A phenylalanine beside a proline, in a loop flanked by lysines, marked one face of the target, the tRNA threonylcarbamoyladenosine biosynthesis protein TsaE from a Flavobacteriales bacterium.

Target sequence: MSKILFAENLEQLNSISEQILKHTFPYKKFAFYGEMGVGKTTLIKALSLHLGVTDMVSSPTFSIVNEYRINESEKIYHFDFFRTEDEQEVYDMGYEEYFLSNAYCFVEWPEKITNLIEEDMVRVKMSTEGTTRRIEVIL

Starting nanobody sequence: QLQLVESGGGLVQAGGSLRLSCTASGSIMSAGWFRQGPGKEREFVAYISYDGRNTYYADSVKGRFTISRDNAKNTLYLQMNSLKSEDTAVYYCAANSTGGSNTVVWGKGTRVTVSS

Here is the predicted structure of the unmutated complex.
């Protein structure tokens, strides 16, 4: 099952974020693919705001993961593997424990950790078509 | 194993109201309602966060349906007002368990039929 969405500007990401959450609920683990500057981080922030995060000030456990708090029991882990050169770094941080949790997990640069990406993750592929962003959401 | 049981479905006239309940065998985190109409794919209806602060609705039900929860009773509710014939469907609740699994649990569904 796949859904294709288009954003002509960054303001449309709020509406697109709501549509993504409605389409993908109740799945919480997401892998974001696309070139640098396509808007992956911006979309992740918009999704996080729709999930109820009010303060994006993170208290990182490791340099490659940010934790955003929704409420007393719910949180988001935002991973950015751009600088990761060796999957061993990811094993050493205990990546698996984050994905076994009931938290939302948003992963940028999943191609750096291909062996750790599970087939039940939601895949979000972002690309540019002229001035328009194309966002493909694959369950 | 977490189990979800829906109730409250039935036959109702257009313009009428129904309240659906979903009772869980244990604690549930964020949860929601889905429906499947005759010959259609299952579609999202409503979502509610664990603390109840964030809710989302499908455009087709916005303003008519209200999702709520009672965590002390492990129960999810869907208040359906101003019902239309296109609301005729089997309604399902869905949730993740609190055990940290990415496994989604579904109820068996409750039928709602809206007569014109």
């Amino acid at each position: 099952m796949s859904k294709i969405l288009f954003a002509e500007n960054l303001e449309q990401l709020n509406s697109i974020s709501e549509q993504i959450l409605k389409h993908t609920f109740p799945y919480k683990k997401f892998a974001f693919y696309g070139e640098m500057g396509v808007g992956k981080t911006t979309l992740i922030k918009a999704l996080s705001l729709h999930l109820g995060v009010t303060d994006m000030v993170s208290s990182p456990t490791f340099s490659i993961v940010n934790e955003y708090r929704i409420n007393e029991s719910e949180k988001i882990y935002h991973f950015d593997f751009f600088r990761t050169e060796d999957e061993q770094e990811v094993y050493d941080m205990g990546y698996e424990e984050y994905f076994l949790s009931n938290a939302y997990c948003f992963v940028e640069w999943p191609e750096k950790i291909t062996n750790l990406i599970e087939e039940d993750m939601v895949r979000v592929k972002m690309s540019t078509e002229g001035t328009t962003r194309r966002i493909e959401v694959i369950l | 194993q977490l189990q979800l049981v829906e109730s409250g479905g039935g036959l109702v006239q257009a313009g009428g109201s129904l309240r659906l309940s979903c009772t869980a065998s244990g604690s549930i985190m964020s949860a929601g309602w889905f429906r499947q109409g005759p010959g259609k794919e299952r579609e999202f209806v409503a979502y509610i966060s664990y603390d109840g602060r964030n809710t989302y609705y499908a455009d087709s039900v916005k303003g008519r349906f209200t999702i709520s929860r009672d965590n002390a009773k492990n129960t999810l509710y869907l208040q359906m007002n101003s019902l239309k014939s296109e609301d005729t469907a089997v309604y399902y609740c869905a949730a993740n368990s609190t055990g940290g699994s990415n496994t989604v649990v579904w109820g068996k569904g409750t039928r709602v039929t809206v007569s014109s």

All structures and binding effects described here came from computer prediction, not from experiment. Each design was made by editing the best nanobody so far, called the working design, and was compared with it. Residues are numbered sequentially along each chain, not by an antibody scheme.

## Design 1

With Ala31Gly in the first binding loop (CDR1) and Ser49Ile in the second (CDR2), engagement with the target likely faded. One edit removed a methyl group and the other added hydrophobic bulk. Neither this variant nor the start could be placed reliably on the target, so contacts offered no explanation.

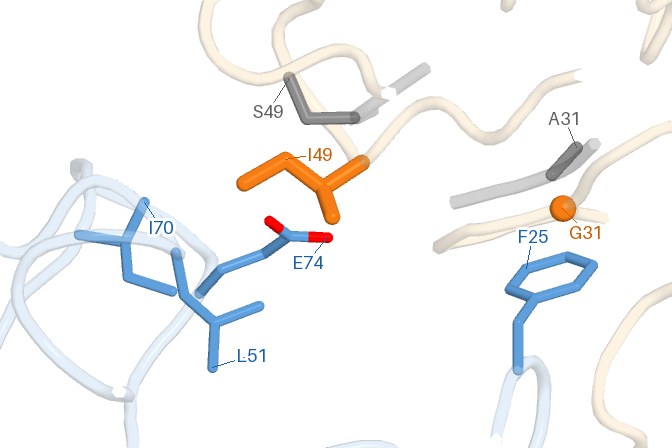
Ala31Gly and Ser49Ile with target Phe25, Leu51, Ile70 and Glu74; close-ups show old side chains in gray, new ones in orange and target residues in blue. Here and below, any dashes link polar atoms that lie close in one sampled model; only those that persist from model to model count as bonds in the text.

## Design 2

The Asn102Trp variant was predicted to perform worse than the working design. A small amide in the third loop, CDR3, became a large aromatic group, with no dependable sign of a pocket to receive it.

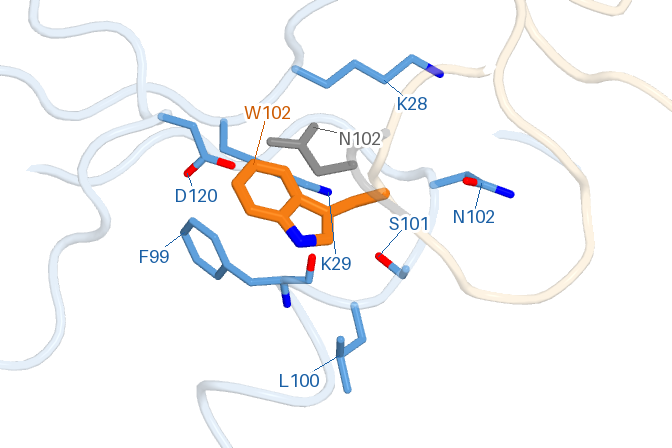
Asn102Trp with target Lys28, Phe99, Leu100 and Asn102.

## Design 3

With Ser30Thr and Tyr47Trp, modelled recognition of the target was poorer than in the working design. Both edits enlarged a side chain of similar chemistry, in CDR1 and just before CDR2, but their separate effects were unknown.

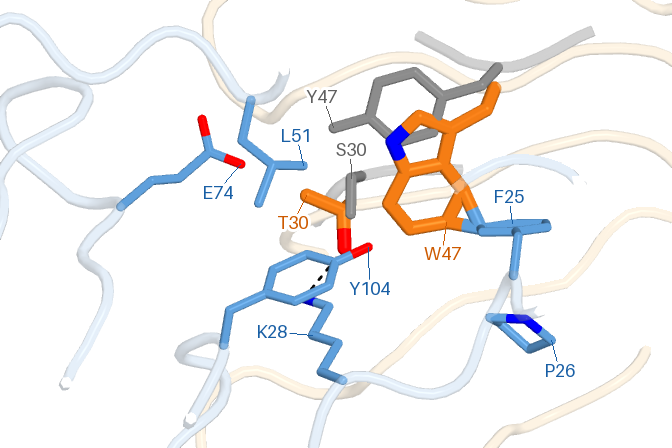
Ser30Thr and Tyr47Trp with target Phe25, Pro26, Lys28 and Glu74.

## Design 4

Gly32Arg with Tyr50Arg: a worse predicted binder. Long, positive side chains entered just after CDR1 and within CDR2, and the docking was too uncertain to assign either a partner.

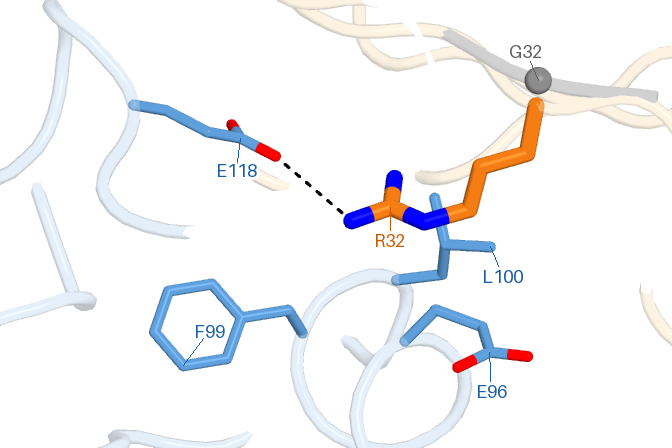
Gly32Arg with target Glu96, Phe99, Leu100 and Glu118, the old binder overlaid on the new pose.

## Design 5

The Gly32Leu variant's engagement likely weakened. Both a charged and a hydrophobic replacement had now appeared in losing designs, perhaps because this position had little room, although only leucine was tested alone.

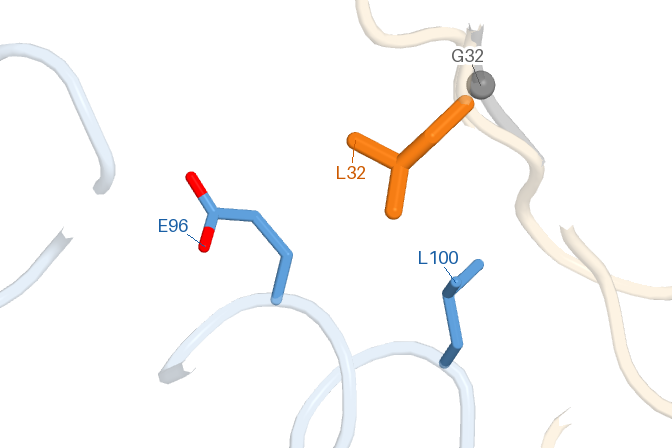
Gly32Leu with target Glu96 and Leu100, the old binder overlaid on the new pose.

## Design 6

The variant carrying Asn96Glu and Gly100Trp performed worse than the working design in the prediction. CDR3 gained a negative charge and traded a flexible glycine for a bulky ring, with no trustworthy contacts to interpret.

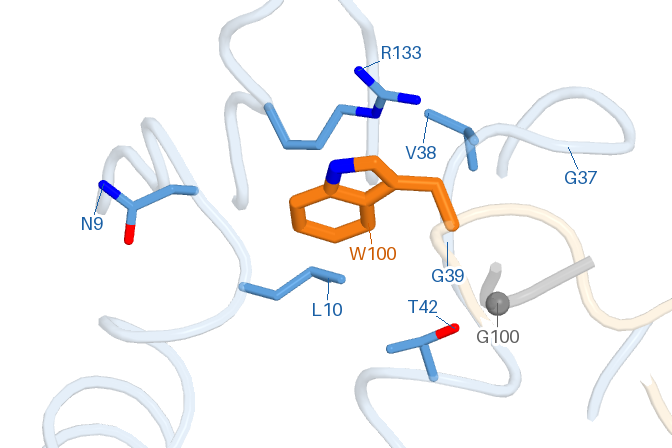
Gly100Trp with target Asn9, Leu10, Val38 and Arg133, the old binder overlaid on the new pose.

## Design 7

With Gly99Val and Val104Leu, computed recognition fell below that of the working design. Both made CDR3 more hydrophobic, yet the nanobody still lacked a definite position on the target.

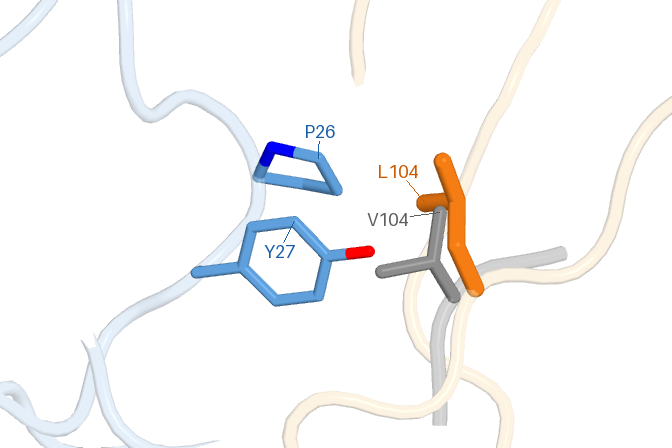
Val104Leu with target Pro26 and Tyr27.

## Design 8

Thr98Val with Ser101Lys gave a worse binder in the model. CDR3 lost two hydroxyl groups and gained a positive charge; which change mattered could not be told.

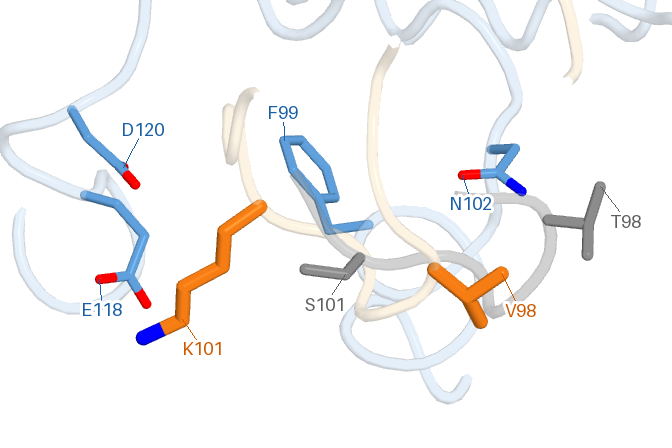
Thr98Val and Ser101Lys with target Phe99, Asn102, Glu118 and Asp120, the old binder overlaid on the new pose.

## Design 9

The Gly99Arg variant's engagement likely diminished. Glycine permits backbone turns that other residues resist, which might account for both this result and the earlier one involving valine here.

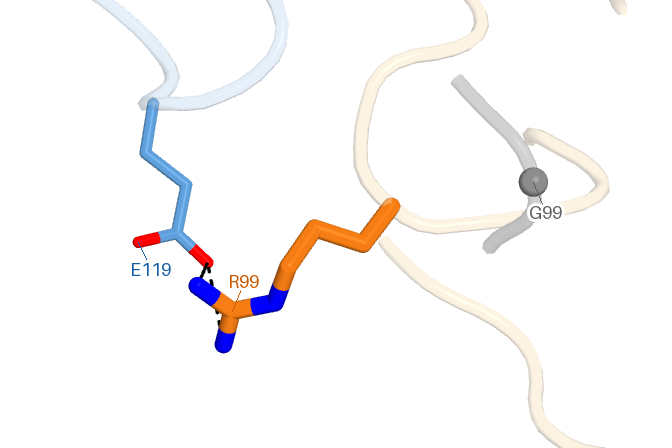
Gly99Arg with target Glu119, the old binder overlaid on the new pose.

## Design 10

Against the target, Ser101Asp was predicted to do worse than the working design. A negative charge at this CDR3 position thus joined the earlier positive one among the losing designs, again without a credible binding geometry.

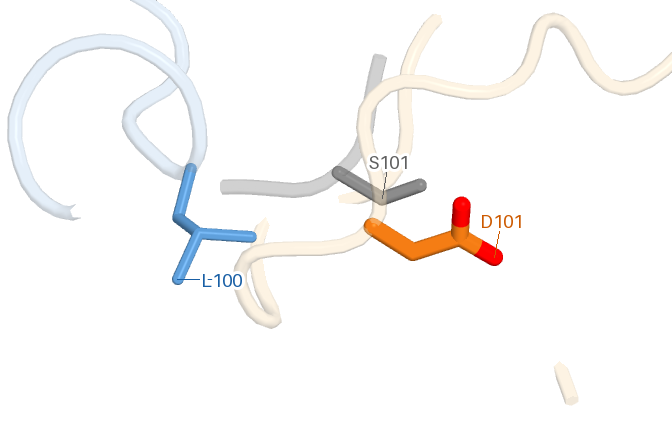
Ser101Asp with target Leu100.

## Design 11

In the Ser101Val variant, expected recognition was poorer than in the working design. Valine is neutral, so charge alone could not explain the results here. The loop may have preferred a small, uncharged, polar residue.

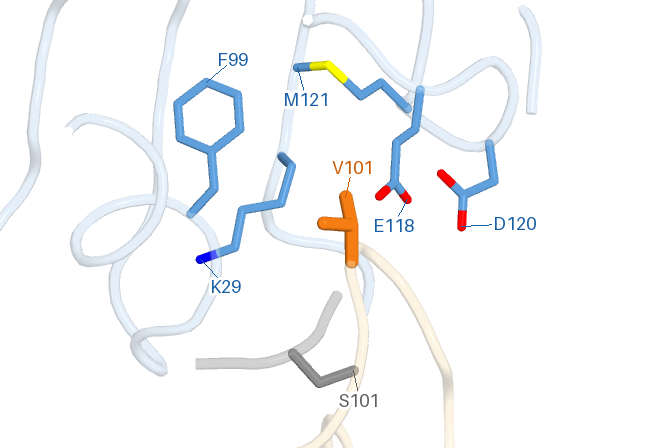
Ser101Val with target Lys29, Phe99, Asp120 and Met121, the old binder overlaid on the new pose.

## Design 12

Ala31Phe with Arg53Leu: a weaker predicted binder. CDR1 gained an aromatic ring and CDR2 lost a charged hydrogen-bond donor, but the complex remained too uncertain to supply a reason.

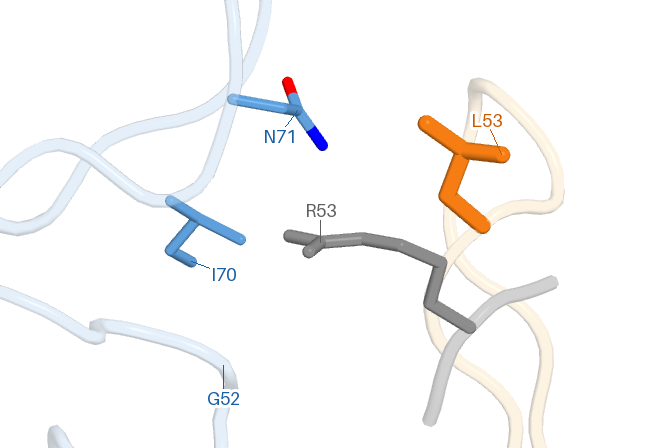
Arg53Leu with target Gly52, Ile70 and Asn71.

## Design 13

With Tyr50Gln, engagement likely declined, and the start remained the working design. Glutamine, like arginine before it, removed an aromatic ring from CDR2, suggesting that the flat surface was useful.

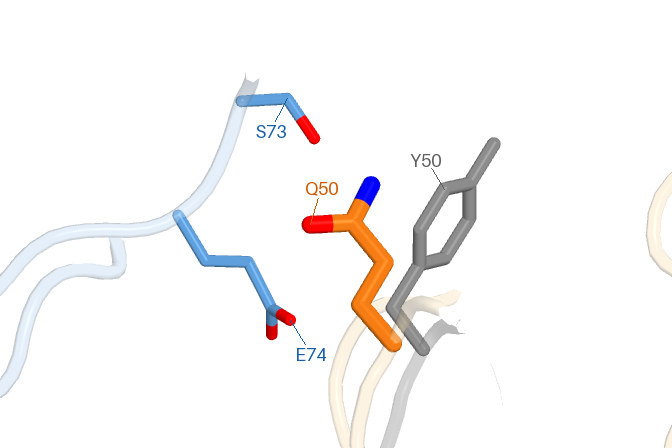
Tyr50Gln with target Ser73 and Glu74.

## Design 14

The Met29Ala variant was predicted to perform far better than the working design, and replaced it. With methionine in CDR1, the nanobody had no reliable placement. With alanine it took up a defined position, in which Ala29 only grazed target Glu74 and Asn102.

Such light contact could hardly explain so large a gain. More plausibly, the long methionine had obstructed the approach to these polar residues or held CDR1 in an unsuitable shape. Trimming a side chain can help by letting its neighbours reach the target.

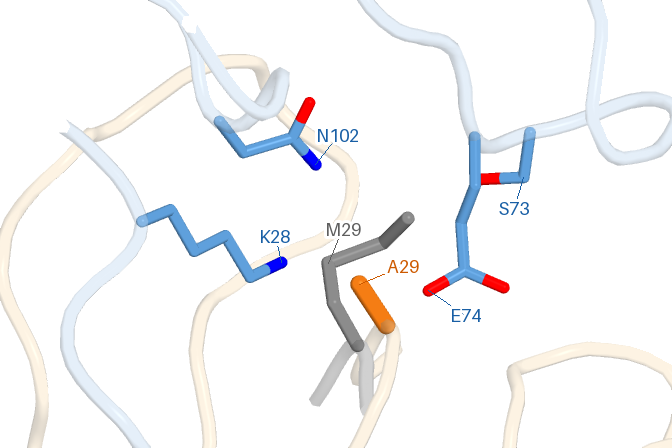
Met29Ala with target Lys28, Ser73, Glu74 and Asn102.

## Design 15

With Asn54Val and Val104Pro, predicted recognition improved greatly over the working design, and both edits were carried forward alongside Met29Ala. In CDR2, Val54 brushed target His50, Leu51 and Gly52, just as asparagine had. In CDR3, Pro104 kept valine's packing against target Pro26 and added target Tyr27. Proline sits well against aromatic rings and restrains the backbone, which may have helped.

Elsewhere, binder Ala29 settled against target Glu74, and binder Arg53 packed against target Gly52 and hydrogen-bonded to its backbone. Binder Lys62 no longer lay near the like charge of target Lys22, though binder Asn96 lost a hydrogen bond to target Lys28. Neither edit was tried alone, so the credit belonged to the pair.

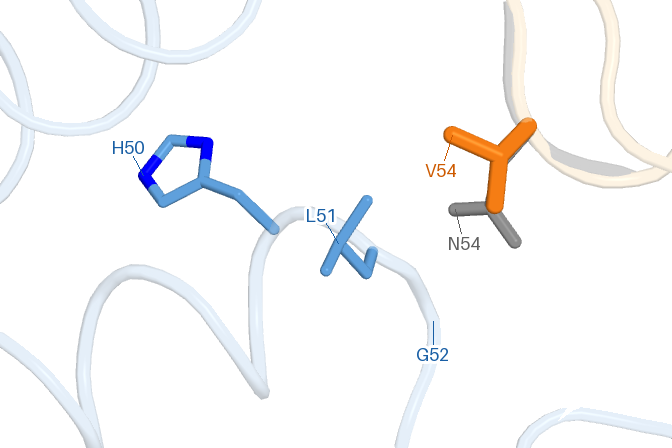
Asn54Val with target His50, Leu51 and Gly52.

## Design 16

Ser30Tyr with Ala31Ile: a worse predicted binder, so neither edit was kept. Ser30 had hydrogen-bonded to target Lys28 and Glu74, reaching the latter through its backbone too. Tyrosine gave up those bonds and leaned against target Lys28 and Tyr104. Ala31 had lightly touched target Phe25, whereas isoleucine found no consistent partner.

Binder Tyr50 also lost its packing against target Asn71, Glu72 and Ser73, and binder Lys62 again approached target Lys22. A new hydrogen bond from binder Asp51 to target Asn71, and packing of binder Asn102 against target Tyr27, apparently did not compensate. The added CDR1 bulk probably disturbed a close polar fit.

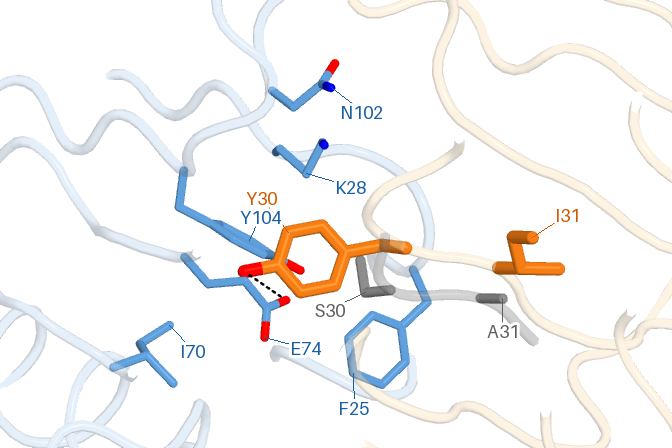
Ser30Tyr and Ala31Ile with target Phe25, Lys28, Glu74 and Tyr104.

## What the predictions favored

Design 15, carrying Met29Ala, Asn54Val and Val104Pro, ranked best overall, far above the start, and its interface was predicted with confidence.

Final sequence: QLQLVESGGGLVQAGGSLRLSCTASGSIASAGWFRQGPGKEREFVAYISYDGRVTYYADSVKGRFTISRDNAKNTLYLQMNSLKSEDTAVYYCAANSTGGSNTPVWGKGTRVTVSS

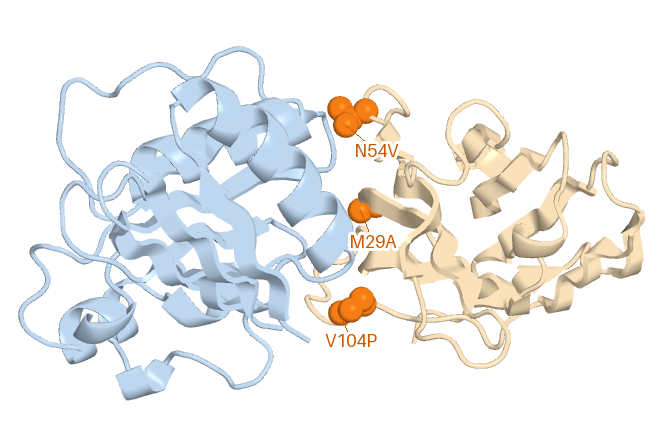
The whole final complex, with the target pale blue, the binder pale orange and side chains differing from the start as orange spheres.

The predictions favored a binder that surrounded target Phe25 and Pro26 with rings. Binder Phe34, Phe44 and Tyr47 met the phenylalanine, while binder Phe34, Pro104 and Trp106 met the proline. Binder Tyr50 lay along the target loop from Asn71 to Glu74, and binder Tyr56 rested against target Glu18, Lys22 and His50.

Around these rings, the modelled site called for well-placed polar groups: a small hydroxyl at binder position 30 for target Lys28 and Glu74, an acid at 59 for a salt bridge with target Lys22, and a long donor at 53 for the backbone of target Gly52 and Ile70. Binder Asn102 hydrogen-bonded to the backbone of target Phe99 and Leu100. Several of these roles, including those of binder Phe34 and Asp59, were never tested by an edit.

The predictions disfavored bulk at binder positions 29 to 32, loss of the ring at 50, and larger replacements at 99 to 102, though much of that evidence came from paired edits or uncertain complexes. Above all, they favored a compact CDR1, with alanine at 29, beside aromatic packing and an intact set of hydrogen bonds.